# Shaping a nanobody against MazF

How can one binding surface satisfy acids, bases and exposed hydrocarbon at once? This site on MazF, a bacterial mRNA interferase, sets leucines among arginines and aspartates, spread across helices, strands and loops. A binder has to cover the greasy patches without burying charged groups unpaired.

Target sequence: MVKRGDIISAVLPGDYGKPRPVLVVQSDLFDQHPSVTVLPITSHMVDAPLFRLSLDPERTGLNRPSQVMIDKATTIARKRLVQPIGRMPEDDMLRLNRLLAVFMGIVT

Starting nanobody (VHH): QVQLVESGGGLVQVGGSLRLSCVVSGSFNPNYSLGWYRQAPGKRREMVADIIVLGLKLYAGSVKGRFTISRDNAKKTSYLQMNNVKPEDTGVYYCRLDAPGPYWGQGTQVTVSS

Modelled complex:
Amino acid sequence: MVKRGDIISAVLPGDYGKPRPVLVVQSDLFDQHPSVTVLPITSHMVDAPLFRLSLDPERTGLNRPSQVMIDKATTIARKRLVQPIGRMPEDDMLRLNRLLAVFMGIVT
Amino acid sequence: QVQLVESGGGLVQVGGSLRLSCVVSGSFNPNYSLGWYRQAPGKRREMVADIIVLGLKLYAGSVKGRFTISRDNAKKTSYLQMNNVKPEDTGVYYCRLDAPGPYWGQGTQVTVSS
Repeated sequence: MVKRGDIISAVLPGDYGKPRPVLVVQSDLFDQHPSVTVLPITSHMVDAPLFRLSLDPERTGLNRPSQVMIDKATTIARKRLVQPIGRMPEDDMLRLNRLLAVFMGIVT
Repeated sequence: QVQLVESGGGLVQVGGSLRLSCVVSGSFNPNYSLGWYRQAPGKRREMVADIIVLGLKLYAGSVKGRFTISRDNAKKTSYLQMNNVKPEDTGVYYCRLDAPGPYWGQGTQVTVSS
């Protein structure tokens, strides 16, 4: 069962079928929904702390330093999830939750 | 290009206080995440406190109300004030800076004795 905080390879629309790591951010209360909302993960590191959360590969199961793209939330069919990679540590999810809430205008 | 040096660790009695410092050399931006993690023997390194973008402060539930993170941007220094320490606070405390990739310090040992 896919849960919030899972890091999974997925085929995003417009990516020419190439799987990319994504972070599941949809609440587990909605785990029966046929779609899932995710944030892309990229190893293309940029200096944009308002929009990027840096991940440590030793703590996440990723094979290189990577960033969650806070500004690129995407909803996809669950069948587009391909292979489990790892799981966000709960403390990184606290950091993510705050950045995402700021980006979405929920908190200041 | 970036170095982090922790200091202030040591032996502290249960209920006591200790102040940790982390000095950053190299690139520094006030919007970079600069925080404290700890690792107890046999456990994963876990966040204790962090100051993230816009100066927002986060705390692990186990330390909220007892620990205070602060930062002096001019000195590129993070502080962790540890009050009312408990045996479960024992571990190696690491400073972490995301600039943009994660940088870690060498760690400083905190030992809480009863």

Residues are numbered sequentially along each chain, not by an antibody scheme. All structures and binding effects here come from computation rather than measurement. Each variant is compared with the parent sequence, meaning the best design so far.

## G101P

How would G101P change the binder's engagement with the target?

Prediction: It weakens engagement. The binder's Gly101, in CDR3, only grazes target Met45 and Ser54, and the proline variant has no reliable pose. Proline restricts the backbone and removes its amide hydrogen, either of which might disturb this loop.

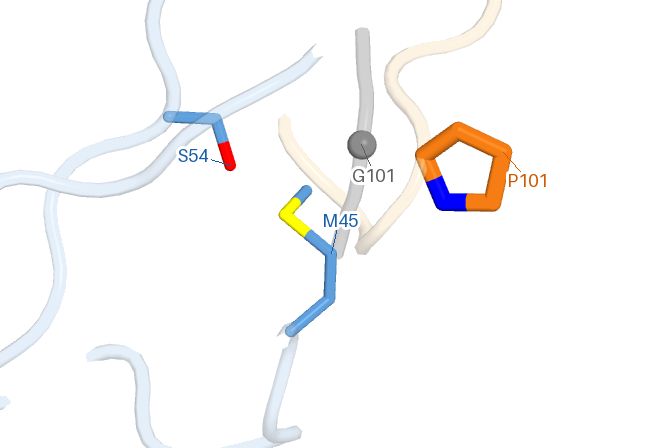
G101P near target Met45 and Ser54, with the old side chain gray, the new one orange and target residues blue. The close-ups each come from a single predicted structure, whose polar contacts are dashed; a bond that most other predictions lack is treated as absent in the text.

## D98P

Does D98P weaken binding?

Prediction: Yes, greatly. Asp98 in the binder's CDR3 rests against target Ser54. The variant cannot be placed with confidence, but losing a polar side chain while constraining the backbone plausibly spoils the fit against that strand.

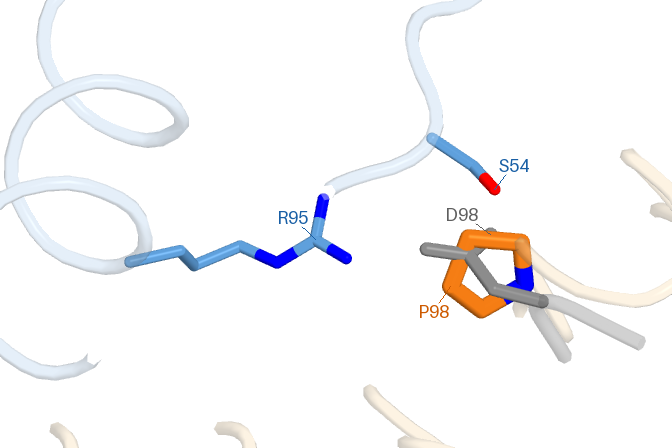
D98P laid onto the parent's pose, with target Ser54 and Arg95.

## S33N

How does the S33N variant bind compared with the parent sequence?

Prediction: It binds far more weakly. The binder's Ser33, in CDR1, hydrogen-bonds to target Arg95. Asparagine can also accept hydrogen bonds, so its extra bulk may be the trouble, though there is no dependable structure to confirm this.

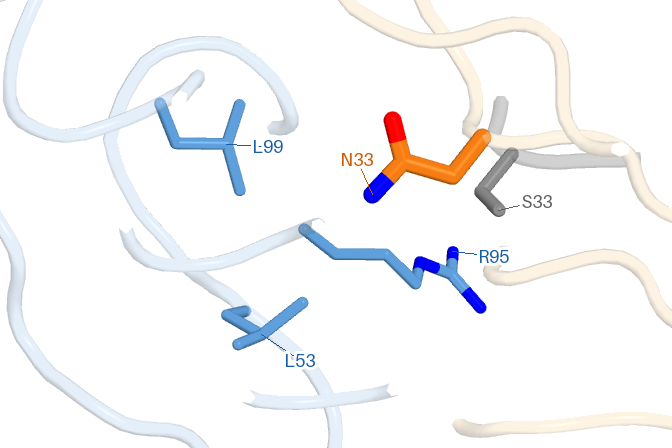
S33N with target Leu53, Arg95 and Leu99.

## V53L

If the V53L variant were built, would it beat the parent sequence at binding?

Prediction: Probably not; it would fall short. Val53 in the binder's CDR2 sits against target Leu50 and Leu99. Leucine keeps the hydrophobic character but reaches farther, and the pose becomes uncertain, suggesting limited room here.

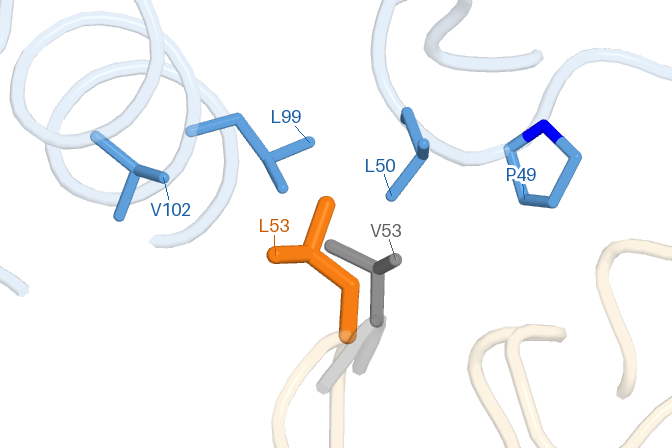
V53L with target Pro49, Leu50, Leu99 and Val102.

## I52W

Is the I52W variant a stronger binder than the parent sequence, or a weaker one?

Prediction: A much weaker one. The binder's Ile52, in CDR2, lies against target Arg98. No convincing complex emerges with tryptophan, whose broad, rigid ring may not fit beside the target helix.

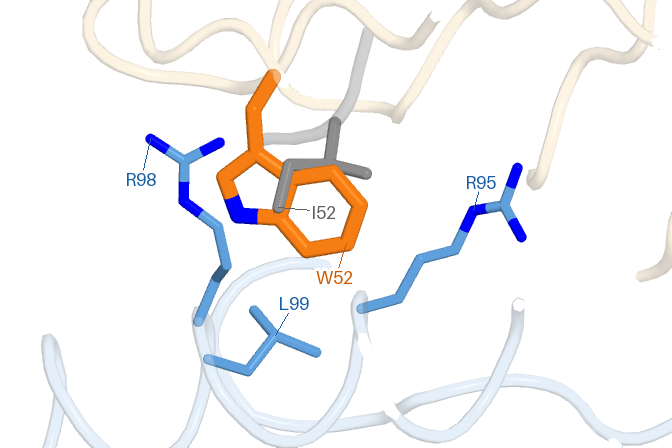
I52W with target Arg95, Arg98 and Leu99.

## S33K, R96E, G101L and P102H

Do S33K, R96E, G101L and P102H together give better affinity than the parent sequence has?

Prediction: No, far poorer affinity. In the parent, binder Ser33 bonds to target Arg95, and binder Arg96 lies near target Arg59 and Arg95. Farther along CDR3, Gly101 brushes target Met45 and Ser54, while Pro102 touches target Asp56.

Glutamate at 96 could relieve charge repulsion, but lysine at 33 could introduce it. With no trustworthy pose, the loss cannot be assigned to any one substitution.

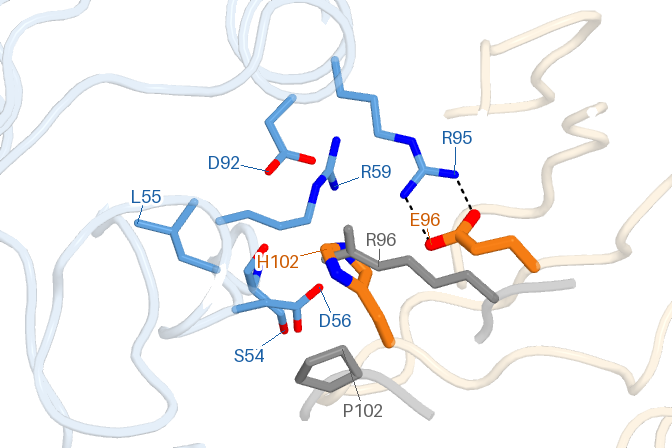
P102H and R96E with target Ser54, Leu55, Asp56, Arg59, Asp92 and Arg95.

## P100V

How would P100V change engagement with the target?

Prediction: It leaves engagement about the same, and the parent sequence is retained. Pro100 in the binder's CDR3 contacts target Val46 and Asp47. Valine contacts target Met45 and Asp47, while binder Asp98 loses its packing against target Ser54. One compact nonpolar residue seems able to replace another here.

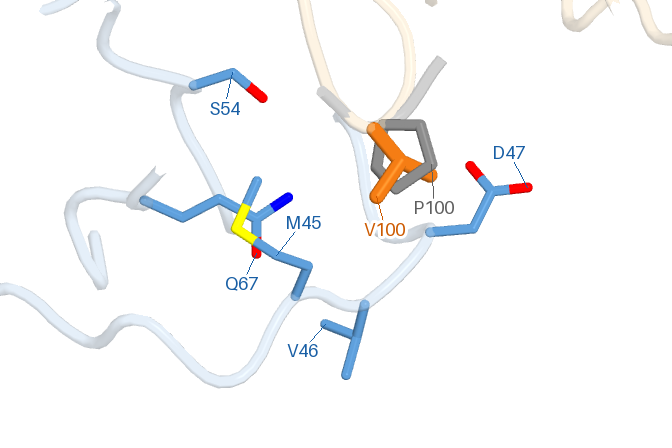
P100V with target Met45, Val46, Asp47, Ser54 and Gln67.

## N31V

Does N31V weaken binding?

Prediction: Yes, it does. The binder's Asn31, in CDR1, leans on target Pro49. Valine might seem a natural partner for that nonpolar ring, yet the variant finds no well-defined pose. Its branching close to the backbone may suit the loop poorly.

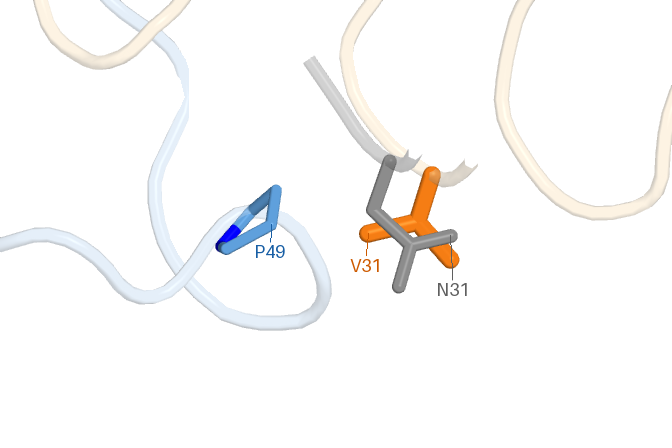
N31V beside target Pro49.

## L54E

How does the L54E variant bind relative to the parent sequence?

Prediction: It binds much more weakly. Leu54 in the binder's CDR2 makes a hydrophobic contact with target Val102. The variant's placement is unresolved, but a carboxylate there would probably shed water without gaining a polar partner.

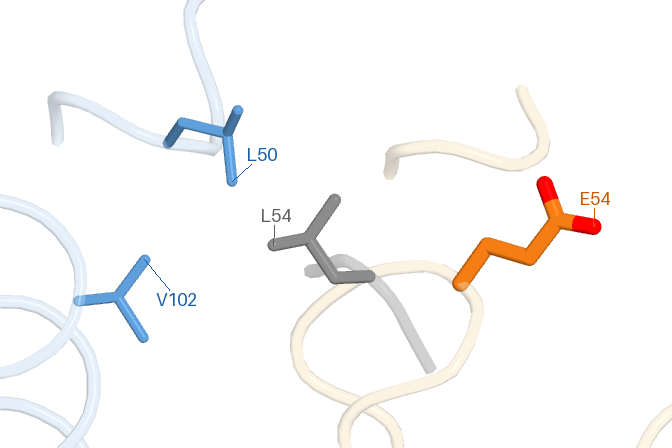
L54E with target Leu50 and Val102.

## P30T, S33P, K57P and G101P

Would a variant carrying P30T, S33P, K57P and G101P outbind the parent sequence?

Prediction: Probably not; it would fall far short. In the parent's CDR1, Pro30 has no consistent target contact and Ser33 bonds to target Arg95. Binder Lys57 in CDR2 skims target Arg98, as binder Gly101 does target Met45 and Ser54.

The new prolines remove the serine hydroxyl and could distort all three loops. No reliable structure separates these effects, although G101P is already unfavorable alone.

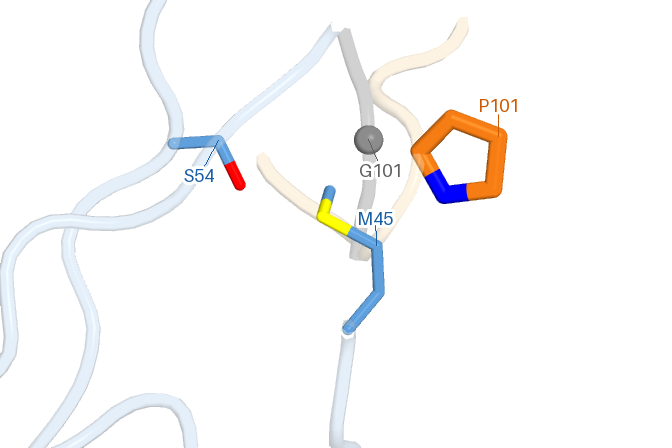
G101P in the combined variant, with target Met45 and Ser54.

## Y32D

Which better describes the Y32D variant: a stronger binder than the parent sequence, or a weaker one?

Prediction: A far weaker one. The binder's Tyr32, in CDR1, hydrogen-bonds to target Asp47 and lies against both it and target Pro49. Aspartate removes the ring and would set one acid beside another, a likely liability, although the variant's pose is uncertain.

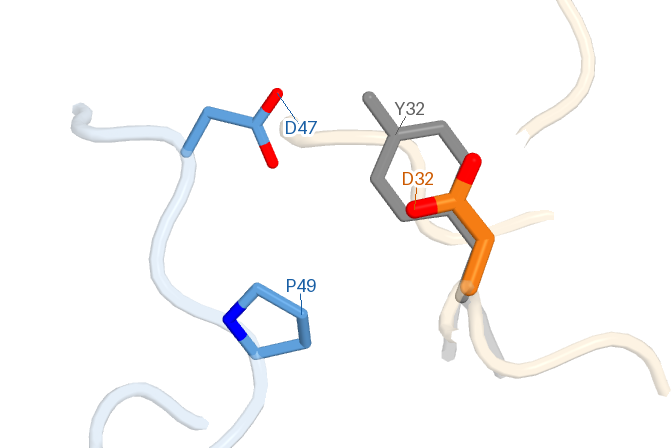
Y32D laid onto the parent's pose, with target Asp47 and Pro49.

## Y32H

Does Y32H give better affinity than the parent sequence has?

Prediction: Yes, far better affinity, and this variant becomes the parent sequence. Like tyrosine, His32 hydrogen-bonds to and rests against target Asp47, though it gives up target Pro49. Binder Asn31 also leaves that proline, while binder Val53 gains contact with it and loses target Leu99.

A smaller ring that still donates a hydrogen bond may fit this acidic loop better, but the contacts alone do not explain so large a gain.

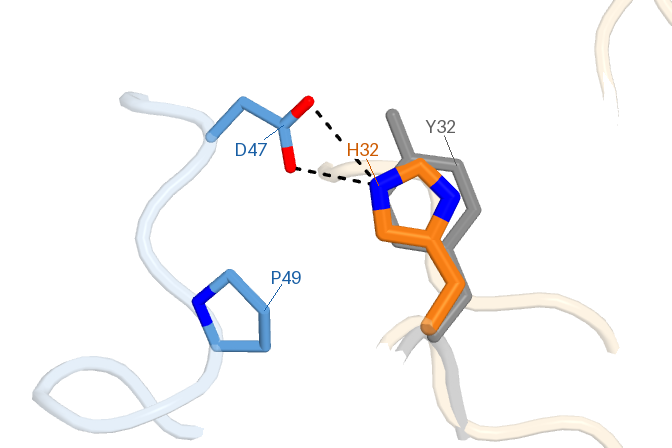
Y32H with target Asp47 and Pro49.

## S33D

How would S33D change the binder's engagement?

Prediction: It weakens engagement sharply. In the new parent, binder Ser33 only just reaches target Arg95. Aspartate could in principle form a salt bridge there, yet no credible pose results. Together with S33N, this suggests that small size matters more here than complementary charge.

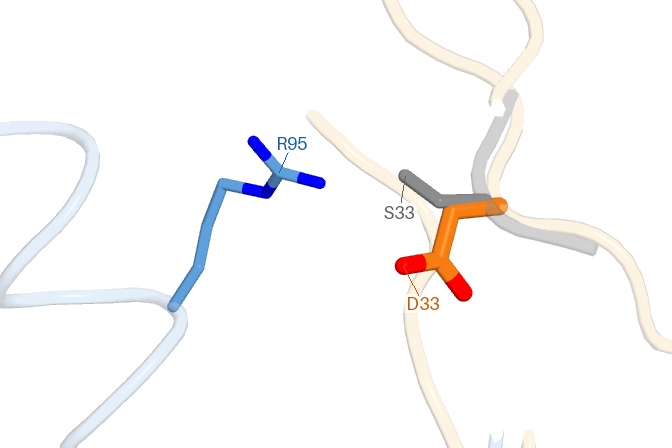
S33D laid onto the parent's pose, with target Arg95.

## P100H

Does P100H weaken binding?

Prediction: Yes, by a wide margin. Histidine keeps proline's contacts with target Val46 and Asp47 but loses its backbone hydrogen bond to target Ser54. Elsewhere, binder Met47 loses a backbone bond to target Asp91, binder Ile52 leaves target Leu99, and binder His32 shifts its packing from target Asp47 to Pro49.

Binder Asn31 regains target Pro49 and binder Tyr37 bonds to target Asp91, evidently without compensating. The larger ring may nudge the whole interface out of position.

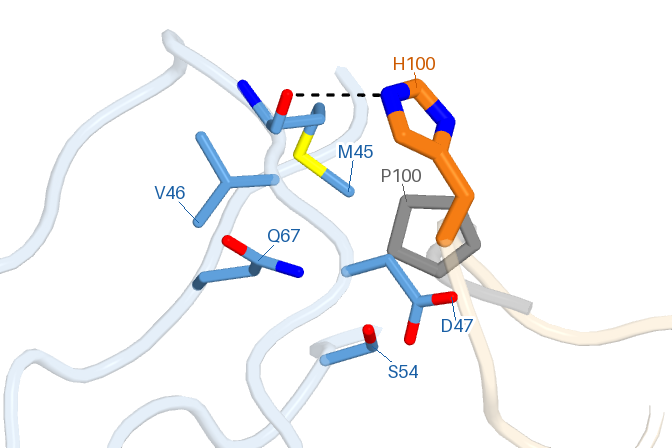
P100H with target Met45, Val46, Asp47, Ser54 and Gln67.

## P102R

How does the P102R variant bind compared with the parent sequence?

Prediction: It binds more tightly and is carried forward. Where the binder's Pro102 simply touches target Asp56, arginine forms a salt bridge with it and hydrogen-bonds to the backbone of target Ser54. These polar links plausibly outweigh the nearby positive charge of target Arg59.

Binder Tyr37 also gains a hydrogen bond to target Asp91 as binder Met47 loses its own. Binder Ile52 moves from target Arg98 to Arg95, and binder Arg96 releases the target's Ser54 backbone.

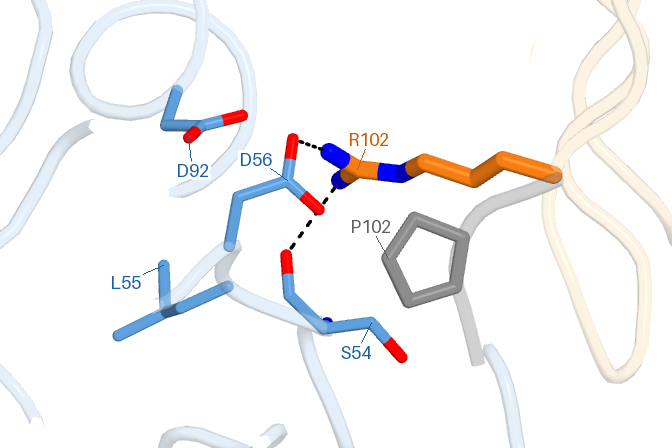
P102R with target Ser54, Leu55, Asp56 and Asp92.

## V53A, L56I, L58I and R102H

If built, would the variant with V53A, L56I, L58I and R102H beat the parent sequence at binding?

Prediction: Most likely, yes, and all four substitutions are kept. In the binder's CDR2, Ala53 retains target Leu50 but loses Pro49, Ile56 retains target Arg98, and Ile58 trades target Arg98 for Leu94 while keeping Arg95.

Binder His102 preserves the bond to the target's Ser54 backbone, replaces the Asp56 salt bridge with a hydrogen bond, and lies along Ser54, Leu55 and Asp56. Arginine's like-charge approach to target Arg59 disappears. Binder Asn31 and His32 regain target Pro49, and binder Asp98 bonds to the target's Ser54 backbone. The histidine's fit may help, but no variant isolates its contribution.

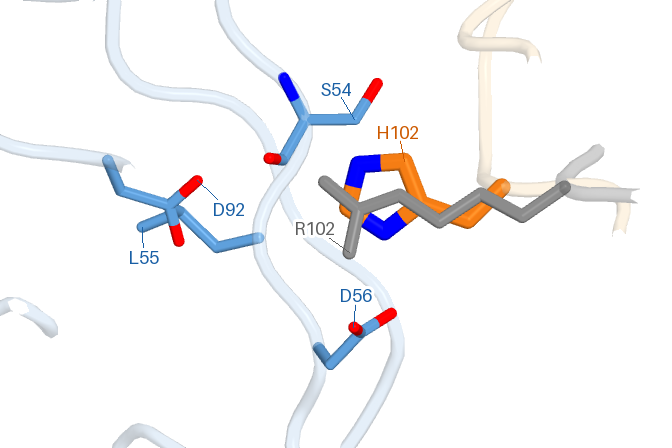
R102H with target Ser54, Leu55, Asp56 and Asp92.

## I58V

Is the I58V variant a stronger or a weaker binder than the parent sequence?

Prediction: Neither; it binds about equally, so Ile58 stays. The shorter valine keeps target Leu94 but loses Arg95. Binder Met47 now touches that arginine, and the backbone of binder Lys57 bonds to target Arg98, perhaps offsetting the loss.

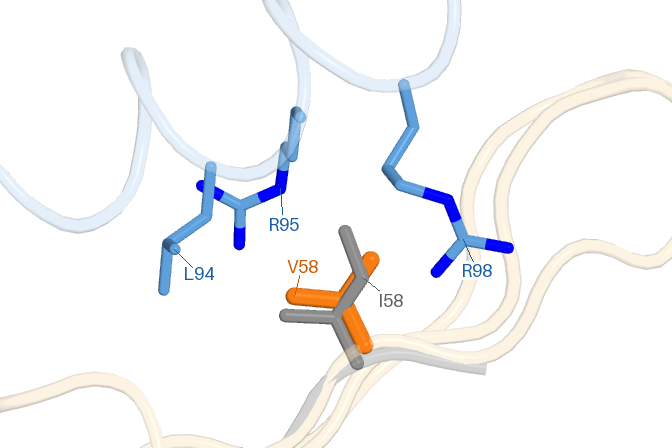
I58V with target Leu94, Arg95 and Arg98.

## R96K

Does R96K give better affinity than the parent sequence has?

Prediction: No, poorer affinity, so Arg96 stays. This CDR3 arginine sits near the like charges of target Arg59 and Arg95, whereas lysine makes no lasting target contact. Binder Ala53 replaces Asn31 against target Pro49, and binder Lys57 gains a backbone bond to target Arg98.

However, the hydrogen bonds from binder Tyr37 to target Asp91 and from binder Asp98 to the target's Ser54 backbone vanish. Arginine may help organize its neighbors despite its charge.

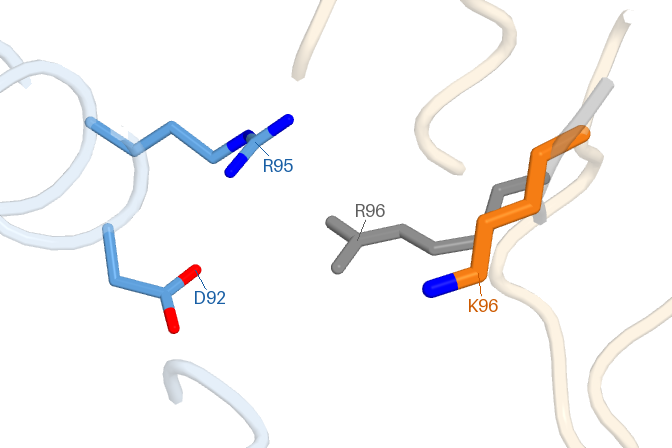
R96K with target Asp92 and Arg95.

## What MazF asks of a binder

The best design overall is the variant that adds V53A, L56I, L58I and R102H. It differs from the start by Y32H, V53A, L56I, L58I and P102H, has a confidently modelled interface, and is predicted to bind far better.

Final sequence: QVQLVESGGGLVQVGGSLRLSCVVSGSFNPNHSLGWYRQAPGKRREMVADIIALGIKIYAGSVKGRFTISRDNAKKTSYLQMNNVKPEDTGVYYCRLDAPGHYWGQGTQVTVSS

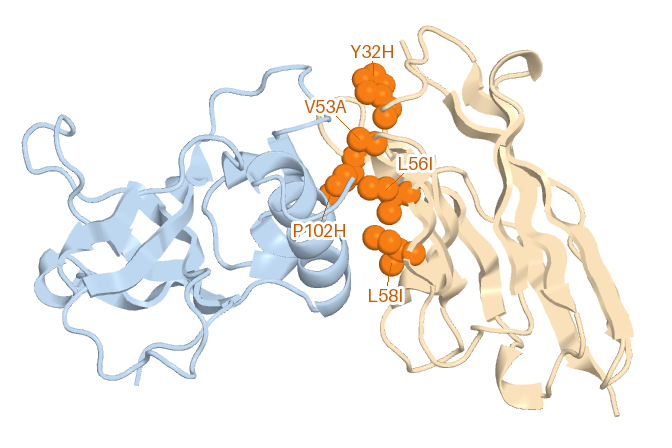
The final complex, with the target pale blue, the binder pale orange and side chains that differ from the start as orange spheres.

At the target's Asp47 and Pro49 loop, the predictions favor a compact hydrogen-bonding ring at binder position 32, where histidine gives the largest gain. They also favor keeping Asn31 and a modest nonpolar residue, proline or valine, at 100.

Along target Ser54 to Asp56, they favor polar partners in CDR3: Asp98, the Gly101 backbone, and a hydrogen-bond donor at 102. Arginine helps there alone, and histidine appears in the best combination.

Around target Asp91 and Arg95, the final model uses framework Tyr37 for hydrogen bonds, framework Met47 for packing and CDR2 Asp50 for a salt bridge. Aliphatic side chains at binder positions 52, 53, 54, 56 and 58 cover the neighboring leucines and arginines.

The predictions disfavor replacing binder Ser33 with larger residues, adding bulk at 52, 53 or 100, placing acids at 32 or 54, and introducing proline at 98 or 101. They also favor keeping binder Arg96 over lysine, even though its closeness to the target's arginines looks like a flaw.